# Side-chain changes in a minibinder for a cyanobacterial permease

The target was a sugar ABC transporter permease from Cyanophyceae, possibly a single domain of it. Its site comprised a helical stretch from Phe71 to Lys75, another from Glu115 to Ala124, and the loop residues Thr5 and Met125.

Target sequence: MTNETTIQFTFGLDNLELEDDERQKFAQRLLPELRSLDEVIRADRAENLDPEAGSKGFATLVGLLQAEVGFKSIKAFVGFLGDRLADKPVKVKVKVGDKEAEIEAKSRQELAELEKIALNLIAAMGGGSGV

The binder had 64 residues and three helices. All structures and binding effects described here came from prediction, and none from experiment. Each mutant was built from the best design so far, the current lead, and compared with it.

Starting binder sequence: ESEEERRRREEENIDQFIDAFAEFEREWAEYQRQNPGSTISYLDYLAAFLRNHGLTHLLQYLPQ

Backbone model:
Amino acid sequence: MTNETTIQFTFGLDNLELEDDERQKFAQRLLPELRSLDEVIRADRAENLDPEAGSKGFATLVGLLQAEVGFKSIKAFVGFLGDRLADKPVKVKVKVGDKEAEIEAKSRQELAELEKIALNLIAAMGGGSGV
Amino acid sequence: ESEEERRRREEENIDQFIDAFAEFEREWAEYQRQNPGSTISYLDYLAAFLRNHGLTHLLQYLPQ
Repeated sequence: MTNETTIQFTFGLDNLELEDDERQKFAQRLLPELRSLDEVIRADRAENLDPEAGSKGFATLVGLLQAEVGFKSIKAFVGFLGDRLADKPVKVKVKVGDKEAEIEAKSRQELAELEKIALNLIAAMGGGSGV
Repeated sequence: ESEEERRRREEENIDQFIDAFAEFEREWAEYQRQNPGSTISYLDYLAAFLRNHGLTHLLQYLPQ
């Protein structure tokens, strides 16, 4: 058990013109890259972790990936996403404890918003349990 | 302010928040250990922490 606050990112291609097989192949190719990052504590296919947690805001997407990242690595991780997913339609869910938020992004600039979202959720995480 | 200047300021704010939060976590854990009956919330402590460290510009990242 780590003492460091971690953030869970669930994401996948949101291009409605892609077939499910294409989305799954993209996830299959990207997963080893995620697992090779020092900034990523663990990564897996989202359906392997918690199908219900990944389905509600992502009902039509297949090929979702989930990565757990320490808060000190937020910028490096978001930079990685930008490098791989820039100019691709993606949907990303960010979760810290019981708090979560989702965005749709089509550019590196829009993906950079994940940094502020993660900080906001980190700041909120303690309020949900005692209040 | 140009878009580039706003983006640079946001990047600096994020860096500062990350560094401050690491220190906050250590102080909050110690505070809770020493004050188990306290009613001060996590959010109130964090806001006070930011103010006491001259980081009031980071309050914008806290939930309202």

## Helix 1 beside target Lys116 and Leu119

Asparagine in place of the binder's Glu10 was predicted to impair binding. The glutamate had rested against target Lys116 and formed a salt bridge with it, whereas the mutant could not be placed reliably. A shorter, neutral amide presumably could not replace that charge pair.

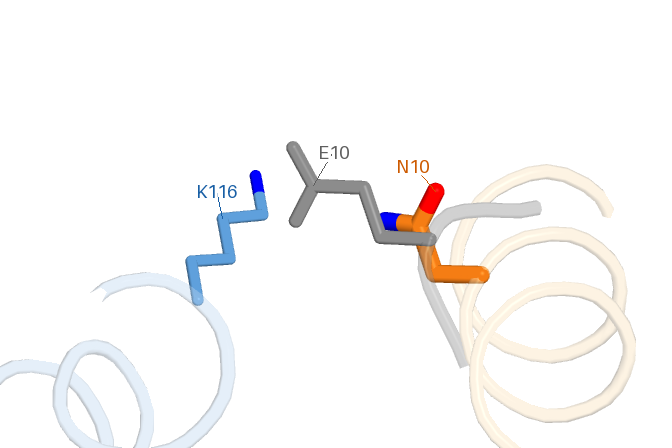
Asparagine in place of Glu10 near Lys116, with the old side chain gray, the new one orange and target residues blue. Only one of the repeated predictions is pictured each time, with dashes for its possible hydrogen bonds; the discussion ignores those that don't recur across predictions.

Tyrosine in place of Phe17 left predicted binding about the same. The ring still lay on target Leu119, and the added hydroxyl allowed a hydrogen bond to that residue's backbone. Elsewhere, binder Pro63 gained contact with target Asn120, while binder Tyr42 lost contact with target Met125. The starting design remained the current lead.

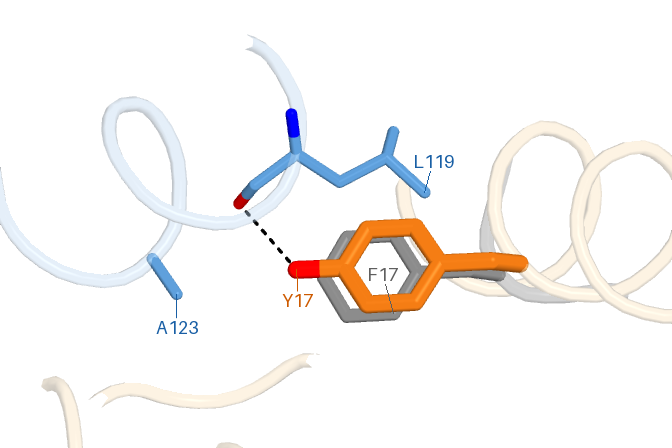
Tyrosine in place of Phe17, with target Leu119 and Ala123.

## Helices 2 and 3 along target residues 116 to 126

Phenylalanine in place of Leu46, in helix 2, had no clear predicted effect and was not kept. Both side chains packed against target Ala123, whose small methyl group probably offered little extra surface to a larger ring.

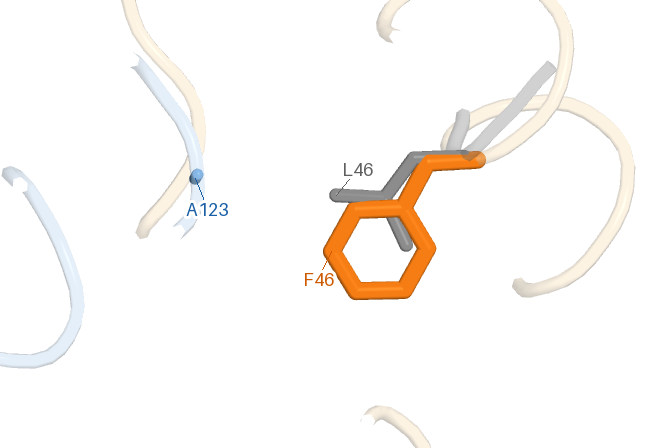
Phenylalanine in place of Leu46, with target Ala123.

Alanine in place of Tyr61, in helix 3, was computed to be unfavorable. The tyrosine had leaned on target Lys116 and made a backbone hydrogen bond to Asn120; the mutant had no dependable binding position. Alanine keeps the same backbone, so the missing ring was the likelier cause.

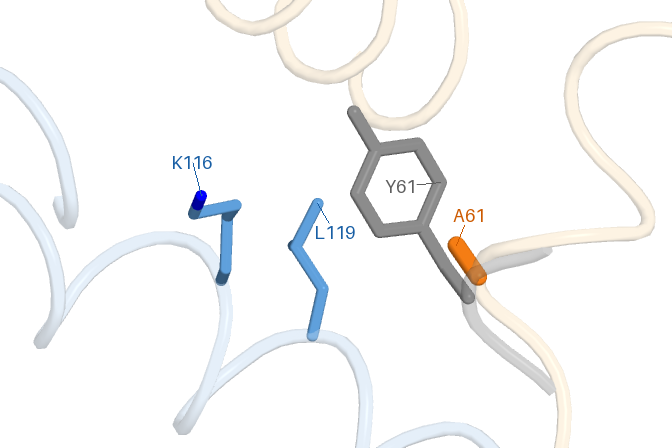
Alanine in place of Tyr61, overlaid on the earlier pose, with target Lys116 and Leu119.

Arginine in place of Tyr42, in helix 2, was predicted to boost binding greatly. The tyrosine had hydrogen-bonded to the backbone of target Ile122 and packed on Ala123, Met125 and Gly126. Arginine bonded to the backbones of Ile122, Ala123 and Met125 and still lay against Met125, while binder Phe17 gained contact with Ile122.

The target helix ends here, and such ends expose carbonyl oxygens and carry a partial negative charge. A positive side chain rich in hydrogen-bond donors plausibly capped it. This mutant became the current lead.

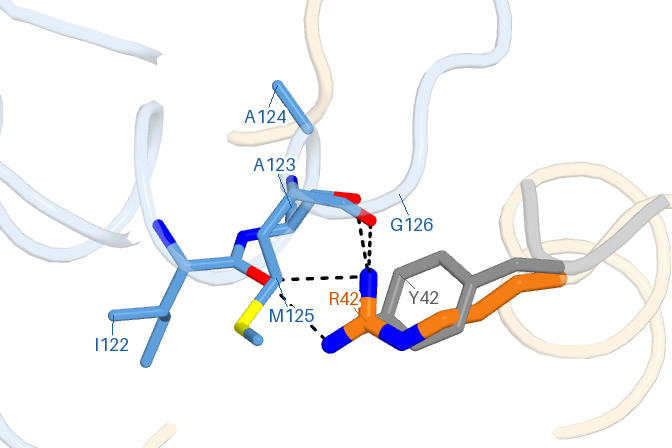
Arginine in place of Tyr42, with target residues Ile122 through Gly126.

## Across the helices and the tail

Tryptophan in place of Glu10, valine in place of Phe21 and alanine in place of Pro63 together had a strongly negative predicted effect. In the current lead, Glu10 had paired with target Lys116, Phe21 had packed on Phe71 and Ile122, and Pro63 had covered Asn120, Ala123 and Ala124. The mutant's placement was uncertain. It had lost a charge and some nonpolar surface at once, so no single change could be blamed.

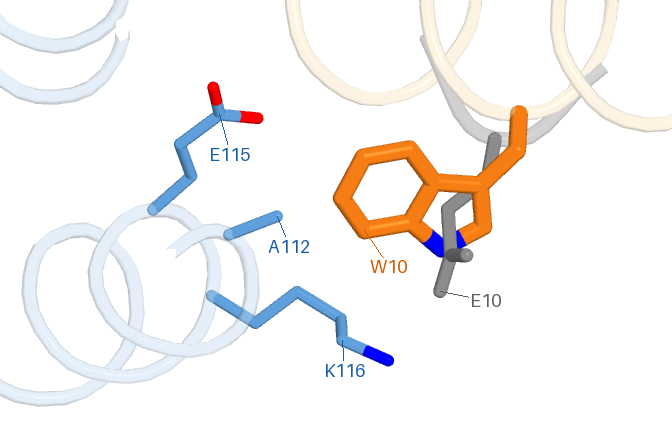
Tryptophan in place of Glu10, overlaid on the earlier pose, with target Ala112, Glu115 and Lys116.

Arginine in place of His53, in helix 2, was predicted to diminish binding sharply. The histidine had made no consistent contact with the target, yet the mutant yielded no trustworthy complex. The contacts did not explain this result.

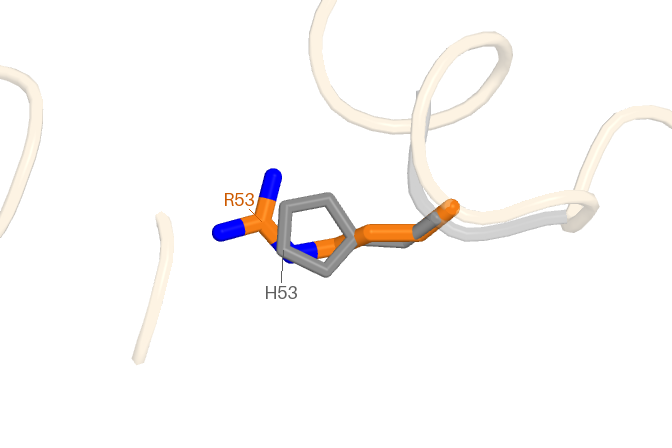
Arginine in place of His53, overlaid on the earlier pose, with no target residue near enough to draw.

## Helix 1 facing target Lys75 and Glu115

Histidine in place of Ile14 was predicted to improve binding. The isoleucine had packed on target Lys75, Glu115 and Leu119. Histidine gave up Lys75, kept the others, reached Lys116 and hydrogen-bonded to Glu115, a polar pairing that may have suited this charged patch.

Binder Ile18 also gained contact with target Leu119, and binder Leu62 with Ala123, although binder Asp15 lost its packing on Lys75 and came near the like-charged Glu115. The mutant became the current lead.

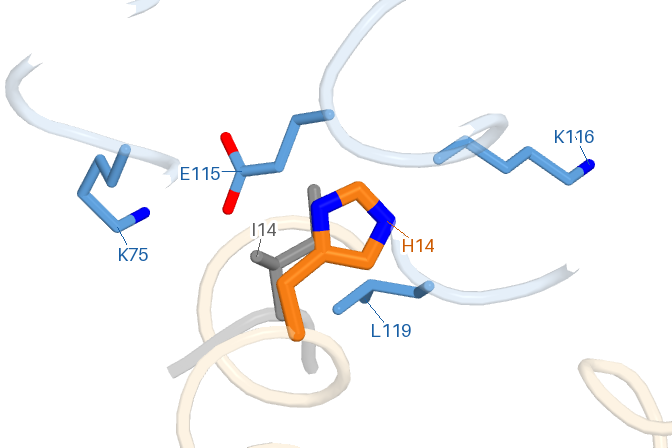
Histidine in place of Ile14, with target Lys75, Glu115, Lys116 and Leu119.

Tryptophan in place of Glu10, tyrosine in place of Glu11 and isoleucine in place of Leu46 were jointly computed to be highly unfavorable. Beforehand, Glu10 had only grazed target Lys116, Glu11 had formed a salt bridge with Lys75, and Leu46 had rested on Ala123. No reliable arrangement emerged for the mutant. Removing acids opposite lysines was a plausible cause, but the changes were not separated.

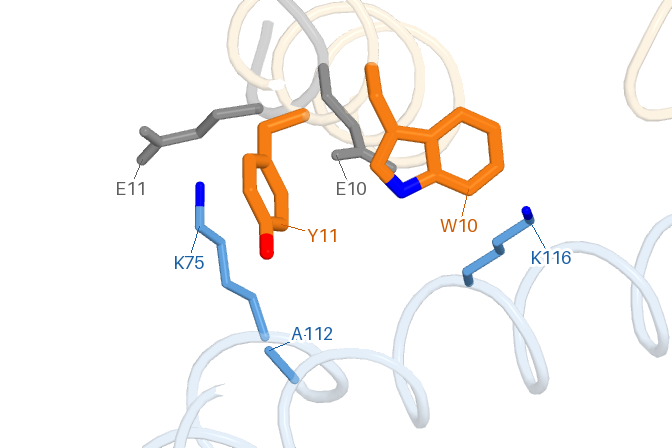
Tryptophan in place of Glu10 and tyrosine in place of Glu11, with target Lys75, Ala112 and Lys116.

## Around target Leu119 and the helix end

Tyrosine in place of Phe17, now alongside His14 and Arg42, was predicted to impair binding severely. The phenylalanine had packed on target Leu119 and Ile122, and the mutant could not be positioned with confidence. The same change had been neutral in the starting design, so room for the hydroxyl apparently depended on the surrounding residues.

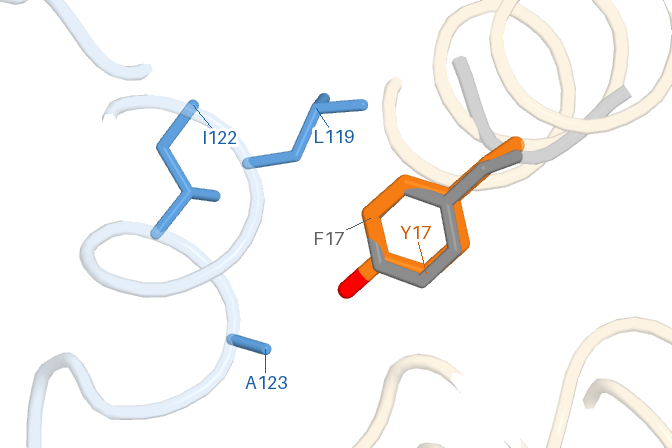
Tyrosine in place of Phe17, with target Leu119, Ile122 and Ala123.

For aspartate in place of Arg42, the predicted effect was strongly negative. Arginine had bonded to the backbones of target Ile122, Ala123 and Met125, while the mutant lacked a credible binding position. Aspartate is short, ordinarily donates no side-chain hydrogen bonds and would probably be repelled by the carbonyls there.

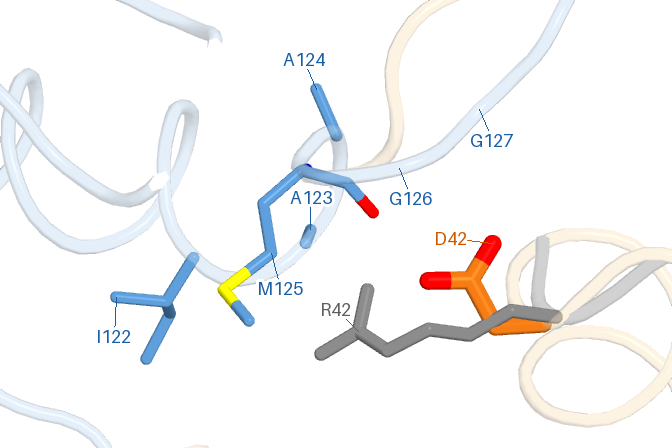
Aspartate in place of Arg42, overlaid on the earlier pose, with target residues Ile122 through Gly127.

## Helix 1 along target Phe71, Lys72 and Lys75

Isoleucine in place of His14, tyrosine in place of Phe17 and glutamate in place of Ala22 were together predicted to improve binding. Ile14 gave up the histidine's hydrogen bond to target Glu115 and packed on Lys75 and Glu115. Tyr17 traded contact with Ile122 for Phe71, stayed on Leu119 and bonded to its backbone. Where Ala22 had touched Phe71, Glu22 formed a salt bridge with Lys72.

Binder Asp15 moved away from target Glu115 and packed on Lys75 again. Binder Leu43 gained contact with Ala123 and Tyr61 a backbone hydrogen bond to Asn120, while the contacts Ile18 and Leu62 had gained alongside His14 disappeared. No change could be credited alone, though the tyrosine may have fitted better beside isoleucine than beside histidine. All three were carried into the new current lead.

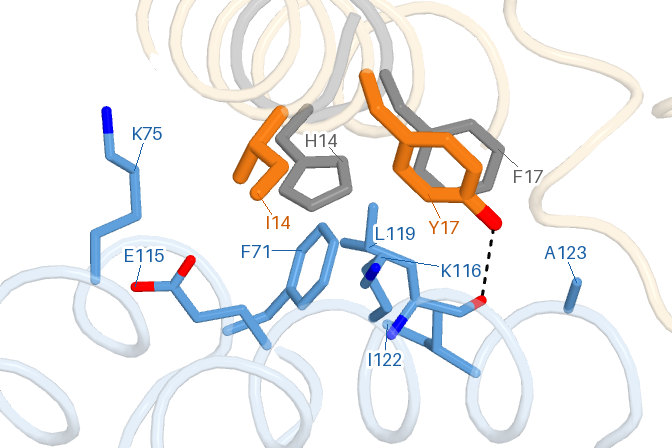
Isoleucine in place of His14 and tyrosine in place of Phe17, with target residues including Phe71, Lys75, Glu115 and Leu119.

Tyrosine in place of Phe21 made little difference to predicted binding and was not adopted. Either ring packed on target Phe71 and Ile122, and the hydroxyl found no new partner.

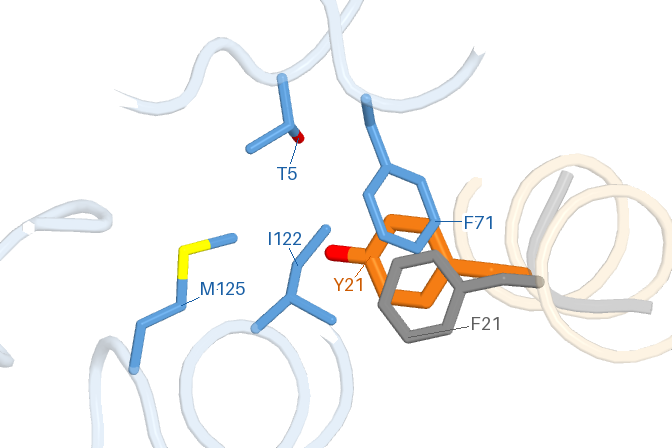
Tyrosine in place of Phe21, with target Thr5, Phe71, Ile122 and Met125.

Lysine in place of Glu11 was predicted to diminish binding. The glutamate had lain against target Lys75, which the new lysine scarcely reached. Repulsion between the positive charges was a likely reason.

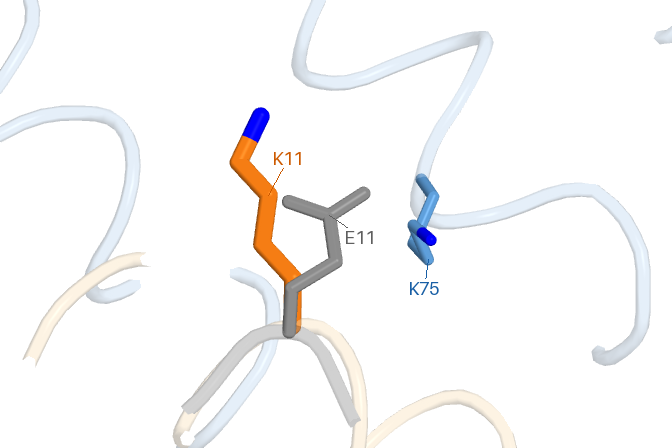
Lysine in place of Glu11, with target Lys75.

## The patch between target Phe71 and Leu119

Asparagine in place of Tyr17 was computed to be very unfavorable. The tyrosine had packed on target Phe71 and Leu119 and bonded to the Leu119 backbone; the mutant's position was poorly defined. A small amide was probably too short and polar to cover this patch.

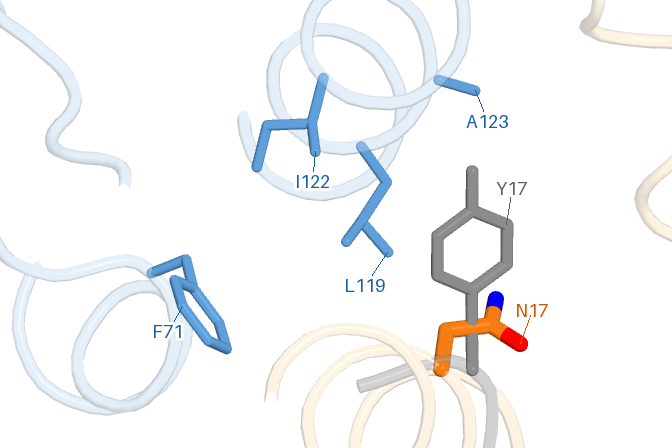
Asparagine in place of Tyr17, with target Phe71, Leu119, Ile122 and Ala123.

Tryptophan in place of Tyr17 had a large negative predicted effect. It packed on target Leu119 and Ile122 but lost Phe71 and the backbone hydrogen bond. Binder Ile14 gained contact with Leu119 and Glu22 with Phe71, while binder Leu43 left Ala123 and Pro63 left Asn120. The bulkier ring seemed to have shifted the wider interface.

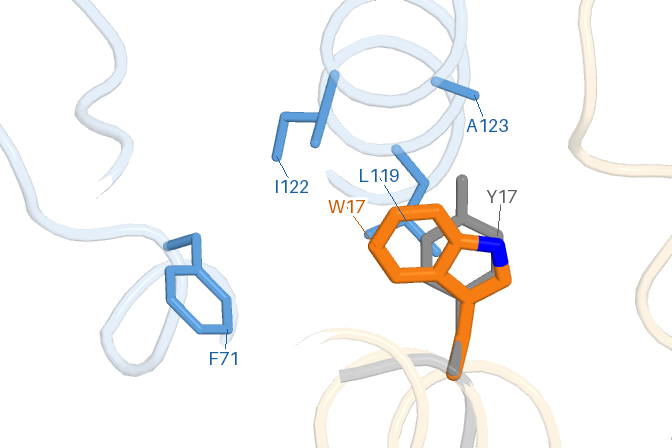
Tryptophan in place of Tyr17, with target Phe71, Leu119, Ile122 and Ala123.

## The target helix end and Lys116

Tyrosine in place of Arg42, restoring the starting residue, was predicted to impair binding markedly. The hydrogen bonds to target Ile122, Ala123 and Met125 gave way to packing on Gly126 and Gly127, and binder Leu46 lost contact with Ala123. This supported the idea that arginine capped the helix.

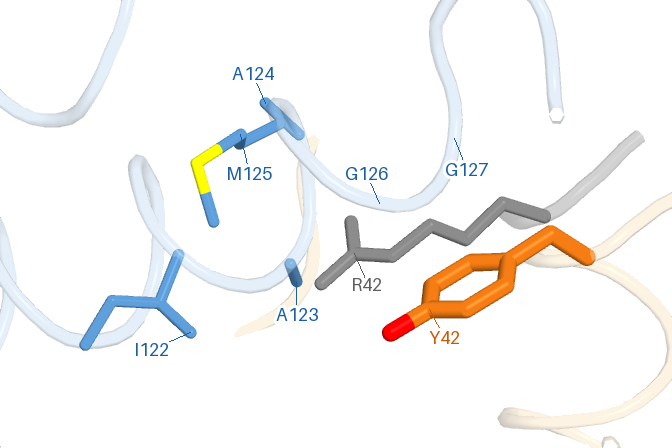
Tyrosine in place of Arg42, with target residues Ile122 through Gly127.

Serine in place of Arg42 was predicted to diminish binding substantially. It touched target Gly126 and hydrogen-bonded to the backbones of Gly126 and Gly127, but made none of arginine's bonds. Contacts with a glycine-rich, probably flexible tail seemed a poor substitute for holding the helix end.

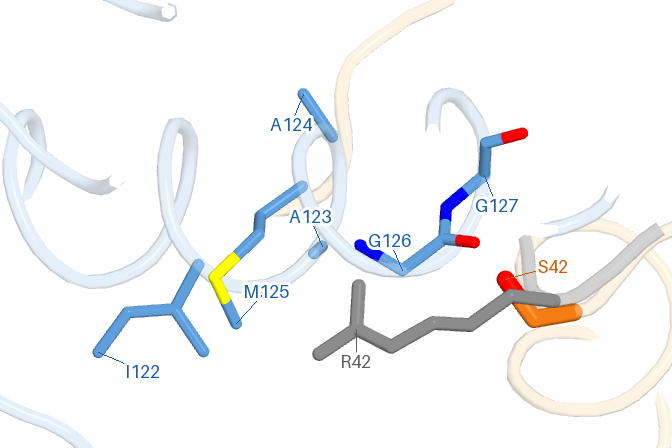
Serine in place of Arg42, with target residues Ile122 through Gly127.

Proline in place of Glu10 was computed to be strongly unfavorable. The glutamate had formed a salt bridge with target Lys116, and no convincing complex was found without it. Like asparagine, proline removed the charge, and it may also have distorted helix 1.

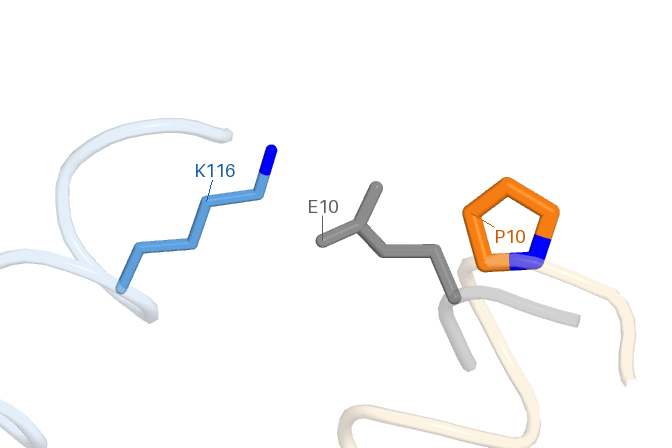
Proline in place of Glu10, with target Lys116.

## What the target wants from a binder

The best design overall differed from the start by tyrosine in place of Phe17, glutamate in place of Ala22 and arginine in place of Tyr42. It was predicted to bind far better than the start, with a confidently modelled interface.

Final binder sequence: ESEEERRRREEENIDQYIDAFEEFEREWAEYQRQNPGSTISRLDYLAAFLRNHGLTHLLQYLPQ

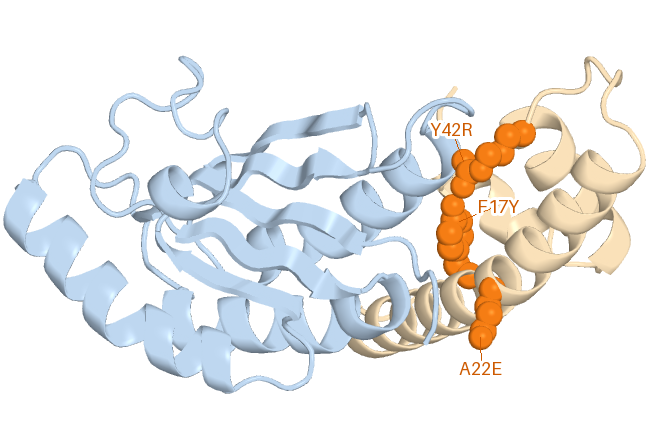
The final complex, with the target pale blue, the binder pale orange and side chains that differ from the start as orange spheres.

The predictions most clearly favored arginine at binder position 42, bonding to the backbone at the end of the target helix. They also favored covering target Phe71, Leu119 and Ile122 with single aromatic rings at binder positions 17 and 21, and keeping Tyr61 against target Lys116. Tyrosine at 17 depended on its neighbors, as did the choice between isoleucine and histidine at 14. Binder Leu43, Leu46 and Pro63 supplied nonpolar contact with target Ala123.

Around this core, the predictions favored acids facing the target's lysines: Glu10 opposite Lys116 and Glu11 opposite Lys75. Binder Asp15 and Glu22 paired with Lys75 and Lys72, though neither was tested alone.

The predictions argued against aspartate, serine or tyrosine at 42, asparagine or tryptophan at 17, and tyrosine at 17 beside His14. They also disfavored losing the charge at 10, reversing it at 11, removing the ring at 61 and, for unexplained reasons, placing arginine at 53.